The target is an archaeal toxin of the PemK/MazF family, part of a type II toxin-antitoxin system. Its binding site combines strands and adjoining loops, with hydrophobic and aromatic side chains lying among basic ones.

Target sequence: MGVFKEGDIVIGKVSFADSHIFKIRPTLIIVERFTSNDFVVLYITKTSYSDEYSIPIYANDIETGHIKYIPSYVRVNKPHILPRNKLYNKVAELKEEKMKQITEVWEKYRE

Starting binder, a 119-residue nanobody: QVKLQESGGGLVQPGGSLRLSCASSVPLSSFVYMGWYRQAPGKQRELVAGIDIYGDIDYADSVKGRFTISRDDAKNTVFLQMNSLTTEDTAVYYCNAFSGEDSDADEYWGQGTQVTVSS

Structure prediction before any mutation:
């Protein structure tokens, strides 16, 4: 098992509503939940939606690794919970400053 | 550059068996998830079976107990063993895989192989 942490961009298997429907997508880990041994993740897309929920990621926001599309966008309004065995490959890691920005926006929209 | 090529389709009687193969032009370790989809005429493409890098497997409910997905990393090949076939299994079967080596998890498809179950 790889060691994944908050701020990692990891390819994951995201399932919807207990269905057999899933997507394989890059995700940003925003919370590691130690007691349930899982992660809260946000989707990363190459498309910006015309709403206020997309945060762009530029090359200067990356600490290690790289992302294919600059900018890519983090979607803060629909988090997903993934167990460790649904996280596959780490492709990048965001800088701490960018993670703080994303986390603050995410916290604002949590209700 | 990544190429997936299916083989092993054909005509078979109900109750029969077939084994499909999907040969990859790159090592299977390049993918995080791979598997088989099928599409019958006039229907949407649906997942049949998939396997991830941890060896965890998905099966469609309609094929559980009858189909088995497996992989041979030395041969860069994924297999689908199909047993107890019925006419409802008639479809084009496609190999599918998701890259683990780029941040967009690019998706690749084979050209498909026809499976026909008919008496």
């Amino acid at each position: 098992m790889g060691v994944f942490k908050e701020g990692d961009i990891v390819i994951g298997k995201v399932s919807f509503a207990d269905s057999h429907i899933f997507k394989i997508r890059p995700t940003l880990i925003i919370v590691e939940r130690f007691t349930s041994n899982d992660f809260v993740v946000l989707y990363i897309t190459k498309t910006s939606y015309s709403d206020e929920y997309s945060i762009p990621i530029y090359a200067n926001d990356i600490e290690t690794g790289h992302i294919k599309y600059i900018p890519s966008y983090v979607r803060v309004n629909k988090p997903h919970i993934l167990p460790r065995n649904k996280l596959y490959n780490k492709v990048a890691e965001l800088k701490e400053e960018k993670m703080k920005q994303i986390t603050e926006v995410w916290e604002k929209y949590r209700e | 550059q990544v190429k997936l090529q299916e083989s092993g389709g054909g005509l078979v009687q109900p109750g029969g068996s077939l084994r499909l193969s999907c040969a990859s032009s790159v090592p299977l370790s390049s993918f995080v998830y791979m598997g088989w989809y099928r599409q019958a005429p006039g229907k949407q493409r649906e997942l049949v079976a998939g396997i991830d890098i941890y060896g965890d497997i998905d099966y469609a409910d309609s094929v559980k107990g009858r189909f088995t997905i497996s992989r041979d990393d030395a041969k860069n090949t994924v297999f689908l063993q199909m047993n107890s076939l019925t006419t409802e299994d008639t479809a084009v079967y496609y190999c599918n895989a998701f890259s683990g080596e780029d941040s967009d998890a690019d998706e690749y498809w084979g050209q498909g192989t026809q499976v026909t179950v008919s008496s």

Numbering runs sequentially along each chain and follows no antibody scheme. All structures and binding effects here are inferred by computation, not observed in experiments.

At the start, the binder's CDR1 and CDR2 gather around the target's Tyr88, Phe22 and Lys13, while CDR3 reaches across Ile11 and Ile24 toward Lys68. This binder is the first lead.

## Design 1: CDR3 positions 104 and 106

Predicted affinity with D104N and D106W is sharply compromised. In the current lead, the binder's Asp104 forms salt bridges with target Arg25 and Lys46, and its Asp106 with Lys68. The neutral replacements only graze the target, and neighboring binder residues lose hydrophobic contacts, suggesting that the whole loop sits less well.

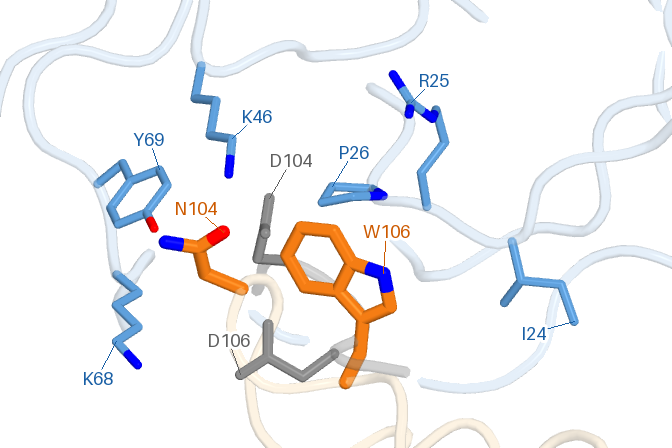
D104N and D106W (old side chains gray, new ones orange) near target Arg25, Lys46 and Lys68 (blue). Only one of the repeated predictions is pictured each time, with dashes for its possible hydrogen bonds; only those that persist from model to model count as bonds in the text.

## Design 2: positions 33 and 54

With Y33I and Y54V, the binder is predicted to underperform the current lead by far. Binder Tyr33 lies against target Lys13, Phe22 and Ile24, while Tyr54 contacts Asn85 and Tyr88 and hydrogen-bonds to the Leu87 backbone. Short, branched side chains probably cannot replace these rings, though the variant has no reliable pose to confirm this.

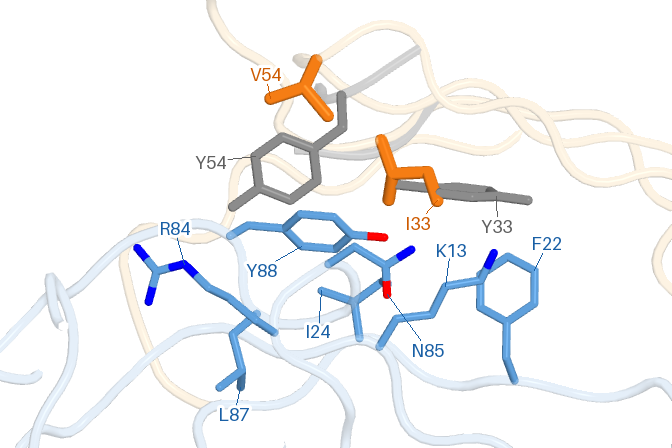
Y33I and Y54V with target Lys13, Phe22, Ile24 and Tyr88.

## Design 3: positions 53 and 98

Modelling I53Y and F98I suggests much poorer binding. In the current lead, binder Ile53 rests on target Tyr88, and binder Phe98 on target Ile24. A tyrosine at 53 might crowd its neighbors, but the variant's placement is too uncertain to assign a cause.

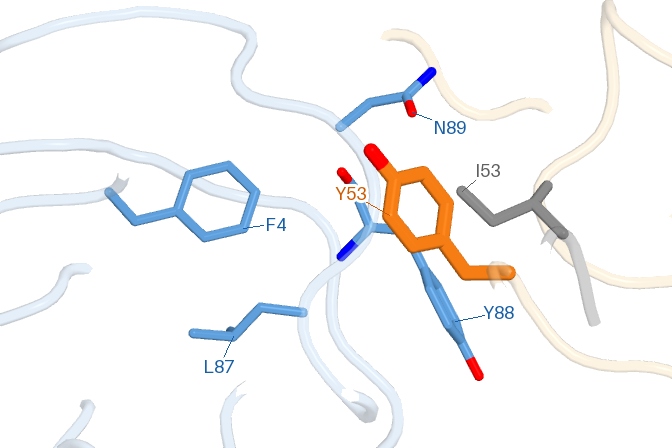
I53Y, laid onto the earlier pose, near target Leu87, Tyr88 and Asn89.

## Design 4: positions 33 and 103

One would expect the Y33W and S103F variant to bind more weakly than the current lead. Binder Trp33 keeps target Phe22 and Ile24 but loses Lys13, as does binder Asp58. Phe103 reaches more hydrophobic surface, including target Ile9, Pro26 and Ile44, but gives up the serine's hydrogen bond to the Lys68 backbone. The added packing apparently fails to repay the polar losses.

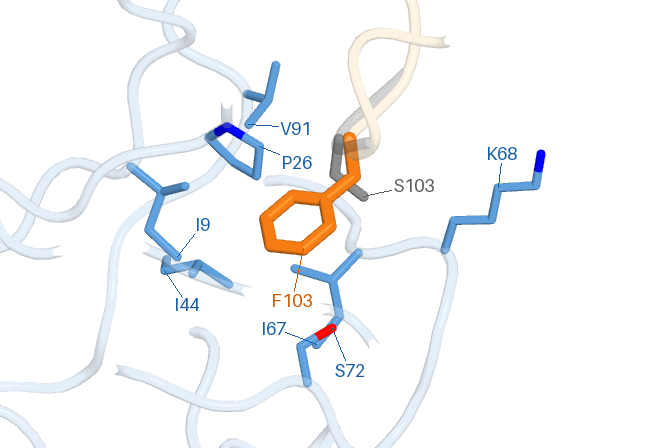
S103F among target Ile9, Pro26, Ile44, Ile67 and Val91.

## Design 5: positions 33 and 105

Carrying Y33L and A105G, the binder is predicted to bind far worse than the current lead. Of the tyrosine's partners, Leu33 keeps only target Phe22. Gly105 gives up the alanine's contacts with target Ile11 and Ile24, and binder Ser103 also comes away. Both changes remove hydrophobic bulk beside target Ile24, a plausible source of the loss.

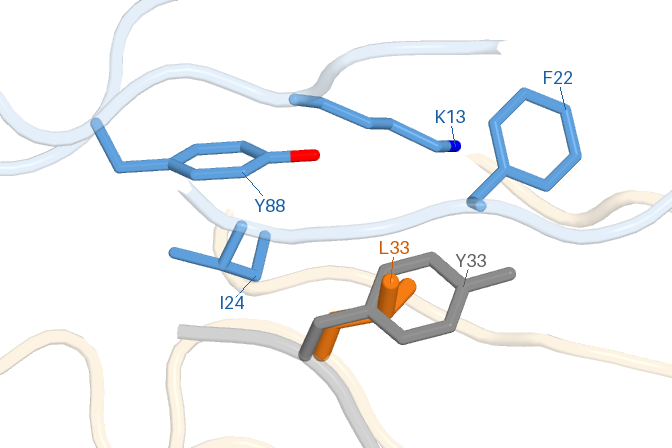
Y33L with target Lys13, Phe22 and Ile24.

## Design 6: positions 32 and 100

The V32P and G100Y variant may well bind less tightly than the current lead, by prediction. Binder Pro32 still meets target Tyr88, while Tyr100 trades the glycine's backbone hydrogen bond to target Asn89 for packing. Binder Ser103 loses its hold, so the large ring may displace CDR3, though the proline could also contribute.

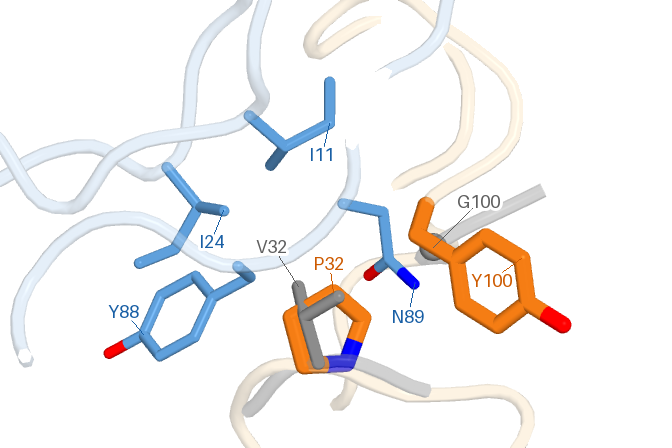
V32P and G100Y beside target Tyr88 and Asn89.

## Design 7: CDR3 positions 104 and 105

Computed affinity is compromised with D104E and A105M. Binder Glu104 keeps the salt bridge to target Arg25 but loses Lys46, Lys68 and Tyr69. Met105 adds target Arg25 to the alanine's contacts. Although the charge is preserved, the longer pair seems to fit less well.

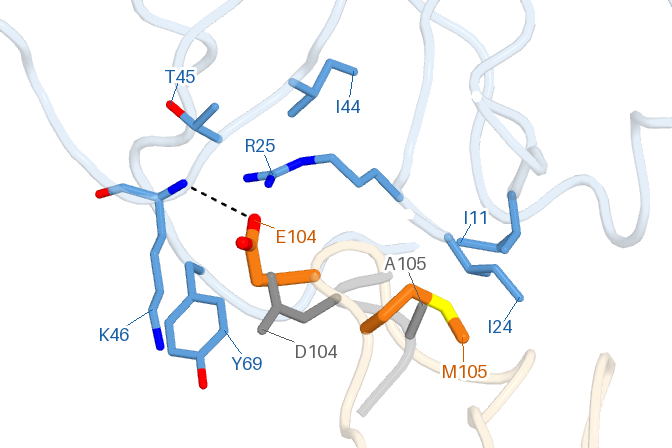
D104E and A105M near target Ile11, Ile24, Arg25 and Lys46.

## Design 8: positions 104 and 106 again

Assessed with D104L and D106W, the binder underperforms the current lead in predicted binding. Both aspartates' salt bridges go, and Leu104 only brushes the target. Binder Trp106 now lies against target Pro26, Lys68 and Tyr69, which may explain why the drop is smaller than in design 1.

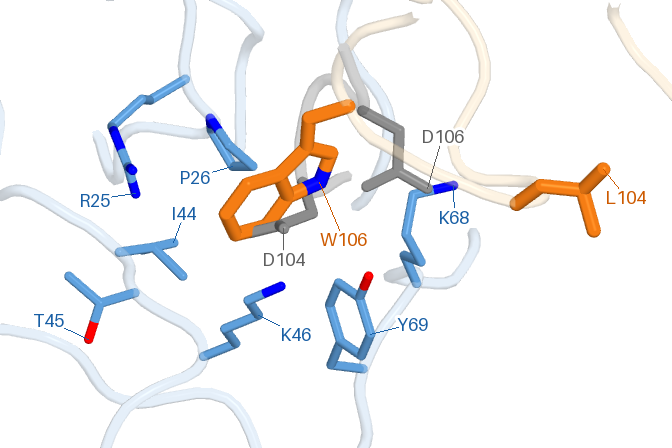
D104L and D106W, with the old binder laid onto the new pose, near target Pro26, Lys68 and Tyr69.

## Design 9: CDR3 positions 102 and 104

Modelling D102N and D104A suggests essentially unchanged binding. Binder position 102 stays marginal, and Ala104 retains contact with target Lys68 and Tyr69 without any salt bridge. The bridges from 104 therefore look dispensable, which shifts suspicion in designs 1 and 8 toward D106W.

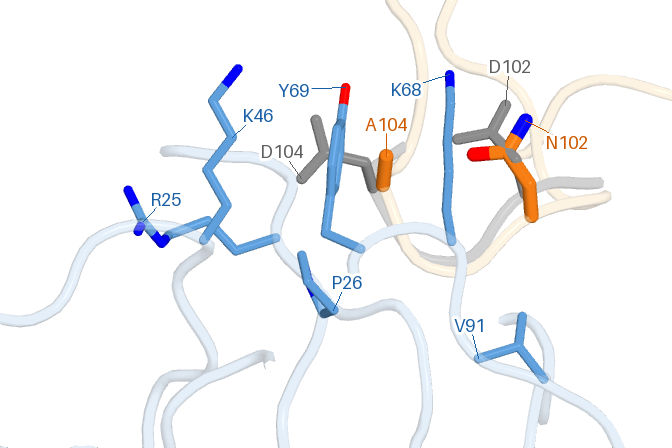
D102N and D104A near target Arg25, Lys46, Lys68 and Tyr69.

## Design 10: CDR3 positions 102 and 103

With D102F and S103E, one would expect weaker binding than the current lead's. Binder Phe102 finds target Pro26, Ile44 and Tyr69, which the aspartate does not reach. Glu103, however, makes no lasting contact, whereas the serine engages target Ile67, Lys68 and Val91. Binder Asp104 and Ala105 also lose partners, suggesting an unfavorable rearrangement of the loop.

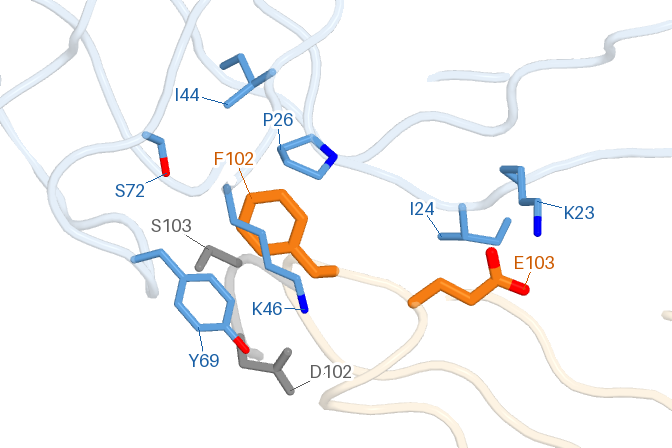
D102F and S103E, with the old binder laid onto the new pose, near target Pro26, Ile44 and Tyr69.

## Design 11: CDR3 positions 98 and 100

Carrying F98T and G100V, the binder is predicted to bind better than the current lead. Binder Thr98 keeps the contact with target Ile24, while Val100 replaces the glycine's hydrogen bond with packing against target Ile11 and Asn89. Binder Ser103 moves its backbone-directed hydrogen bond from target Lys68 to His66. A compact valine plausibly suits the hydrophobic strand surface, though the two changes share the credit. This design becomes the current lead.

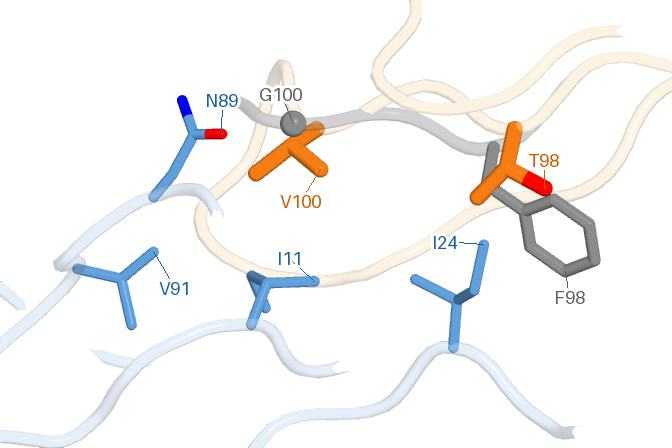
F98T and G100V with target Ile11, Ile24 and Asn89.

## Design 12: positions 52 and 106

The D52Y and D106F variant may well bind far less tightly than the current lead, as computed. It removes binder Asp52, which hydrogen-bonds to target Tyr88, and binder Asp106, which pairs with target Lys68. No dependable pose emerges, so either lost interaction or the added bulk could be responsible.

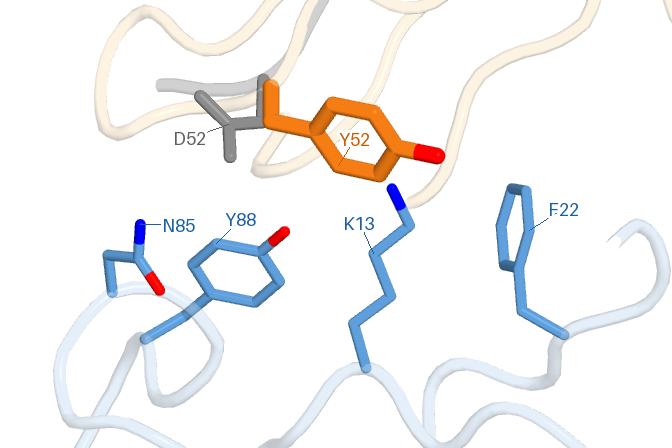
D52Y, laid onto the earlier pose, near target Lys13, Phe22 and Tyr88.

## Design 13: CDR3 positions 103 and 106

Predicted affinity improves with S103G and D106E. Binder Glu106 preserves the salt bridge to target Lys68. Gly103 gives up the serine's hydrogen bonds to target His66 and only skims the surface, but the backbone of binder Asp102 now bonds to His66. A more flexible turn and a longer acid may let the loop settle, although the contacts alone do not explain the gain. Both changes join the current lead.

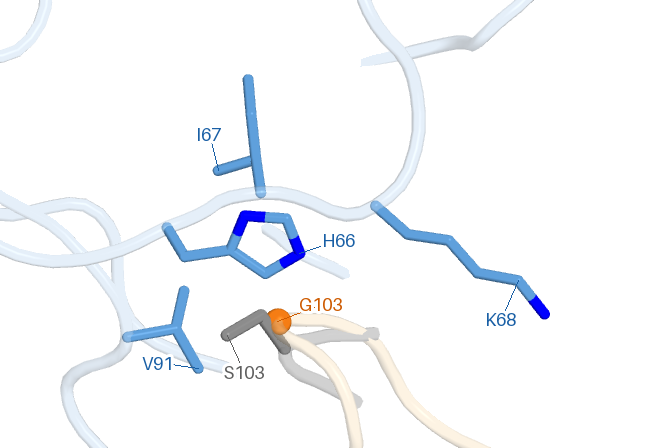
S103G beside target His66, Ile67, Lys68 and Val91.

## Design 14: positions 52 and 100

With D52N and V100L, the binder is predicted to fall far short of the current lead. Binder Asn52 still touches target Tyr88 but loses the hydrogen bond, while Leu100 keeps the valine's partners, target Ile11 and Asn89. CDR3 even gains contacts. The lost bond is the likelier cause, since a carboxylate accepts a tyrosine's hydroxyl hydrogen more strongly than an amide does.

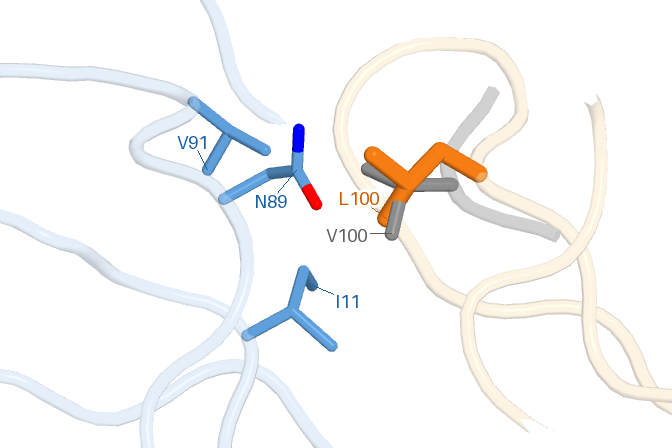
V100L with target Ile11, Asn89 and Val91.

## Design 15: positions 32 and 56

Modelling V32I and D56S suggests about the same binding as the current lead. Binder Ile32 rests on target Tyr88 as the valine does, and position 56 merely shifts a glancing contact from target Asn85 to Lys86. Binder Thr98 loses target Ile24 with no evident net cost. Neither change is kept.

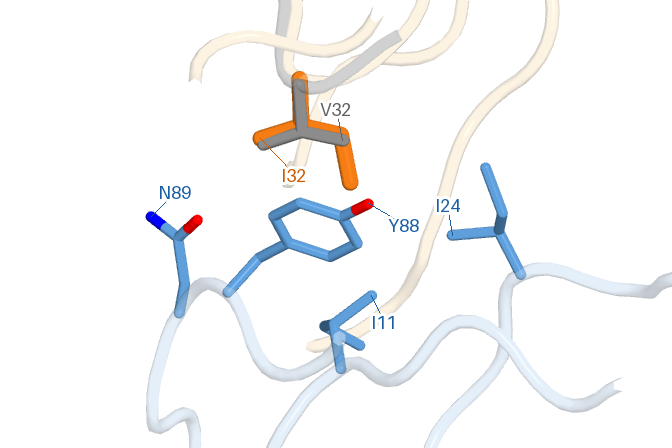
V32I near target Ile11, Ile24 and Tyr88.

## Design 16: positions 32 and 52

One would expect the V32L and D52V variant to bind much more weakly than the current lead. Both new side chains touch target Tyr88, but binder Val52 cannot hydrogen-bond to it. Binder Ile53 loses Tyr88, and Tyr54 loses target Asn85 and Leu87, suggesting that Asp52 helps seat all of CDR2.

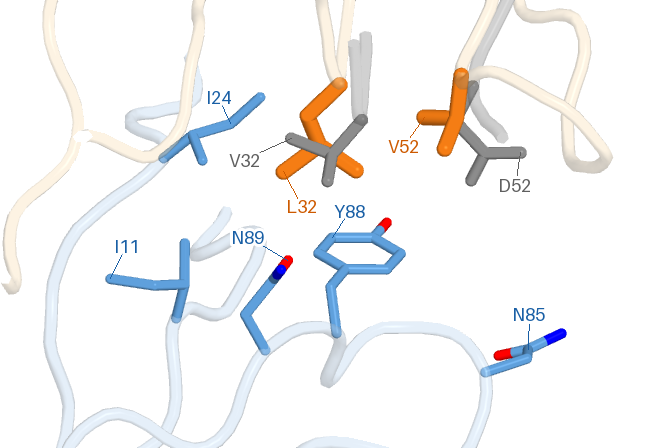
V32L and D52V around target Tyr88, with Asn85 and Asn89 nearby.

## What the target wants

Design 13 is the best overall, carrying F98T, G100V, S103G and D106E. It has a confidently modelled interface and is predicted to bind far better than the start.

Final sequence: QVKLQESGGGLVQPGGSLRLSCASSVPLSSFVYMGWYRQAPGKQRELVAGIDIYGDIDYADSVKGRFTISRDDAKNTVFLQMNSLTTEDTAVYYCNATSVEDGDAEEYWGQGTQVTVSS

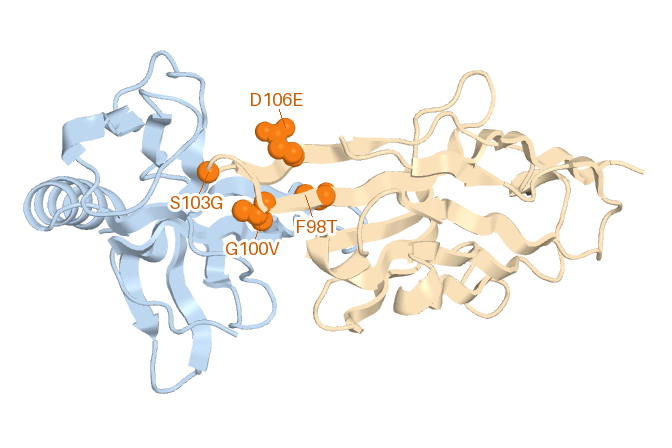
The final complex, with the target pale blue, the binder pale orange and side chains that differ from the start as orange spheres.

Because changes always come in pairs, single-position preferences remain inferences. Around target Tyr88, the predictions favor the binder's hydrogen-bonding Asp52, flanked by Ile53, Tyr54 and valine or isoleucine at 32. Every design replacing Asp52 fares far worse. They also favor keeping binder Tyr33 over target Phe22 and Ile24, with binder Asp58 paired to target Lys13.

In CDR3, the predictions favor compact side chains: Thr98 and Ala105 on target Ile24, Val100 on target Ile11 and Asn89, and glycine at 103 beside the Asp102 that bonds to target His66. Binder position 106 appears to need an acid for target Lys68, whereas 104 can tolerate alanine. Avoid aromatics at binder positions 100, 102, 103 and 106, since every design introducing one is predicted to bind worse, even where it adds packing.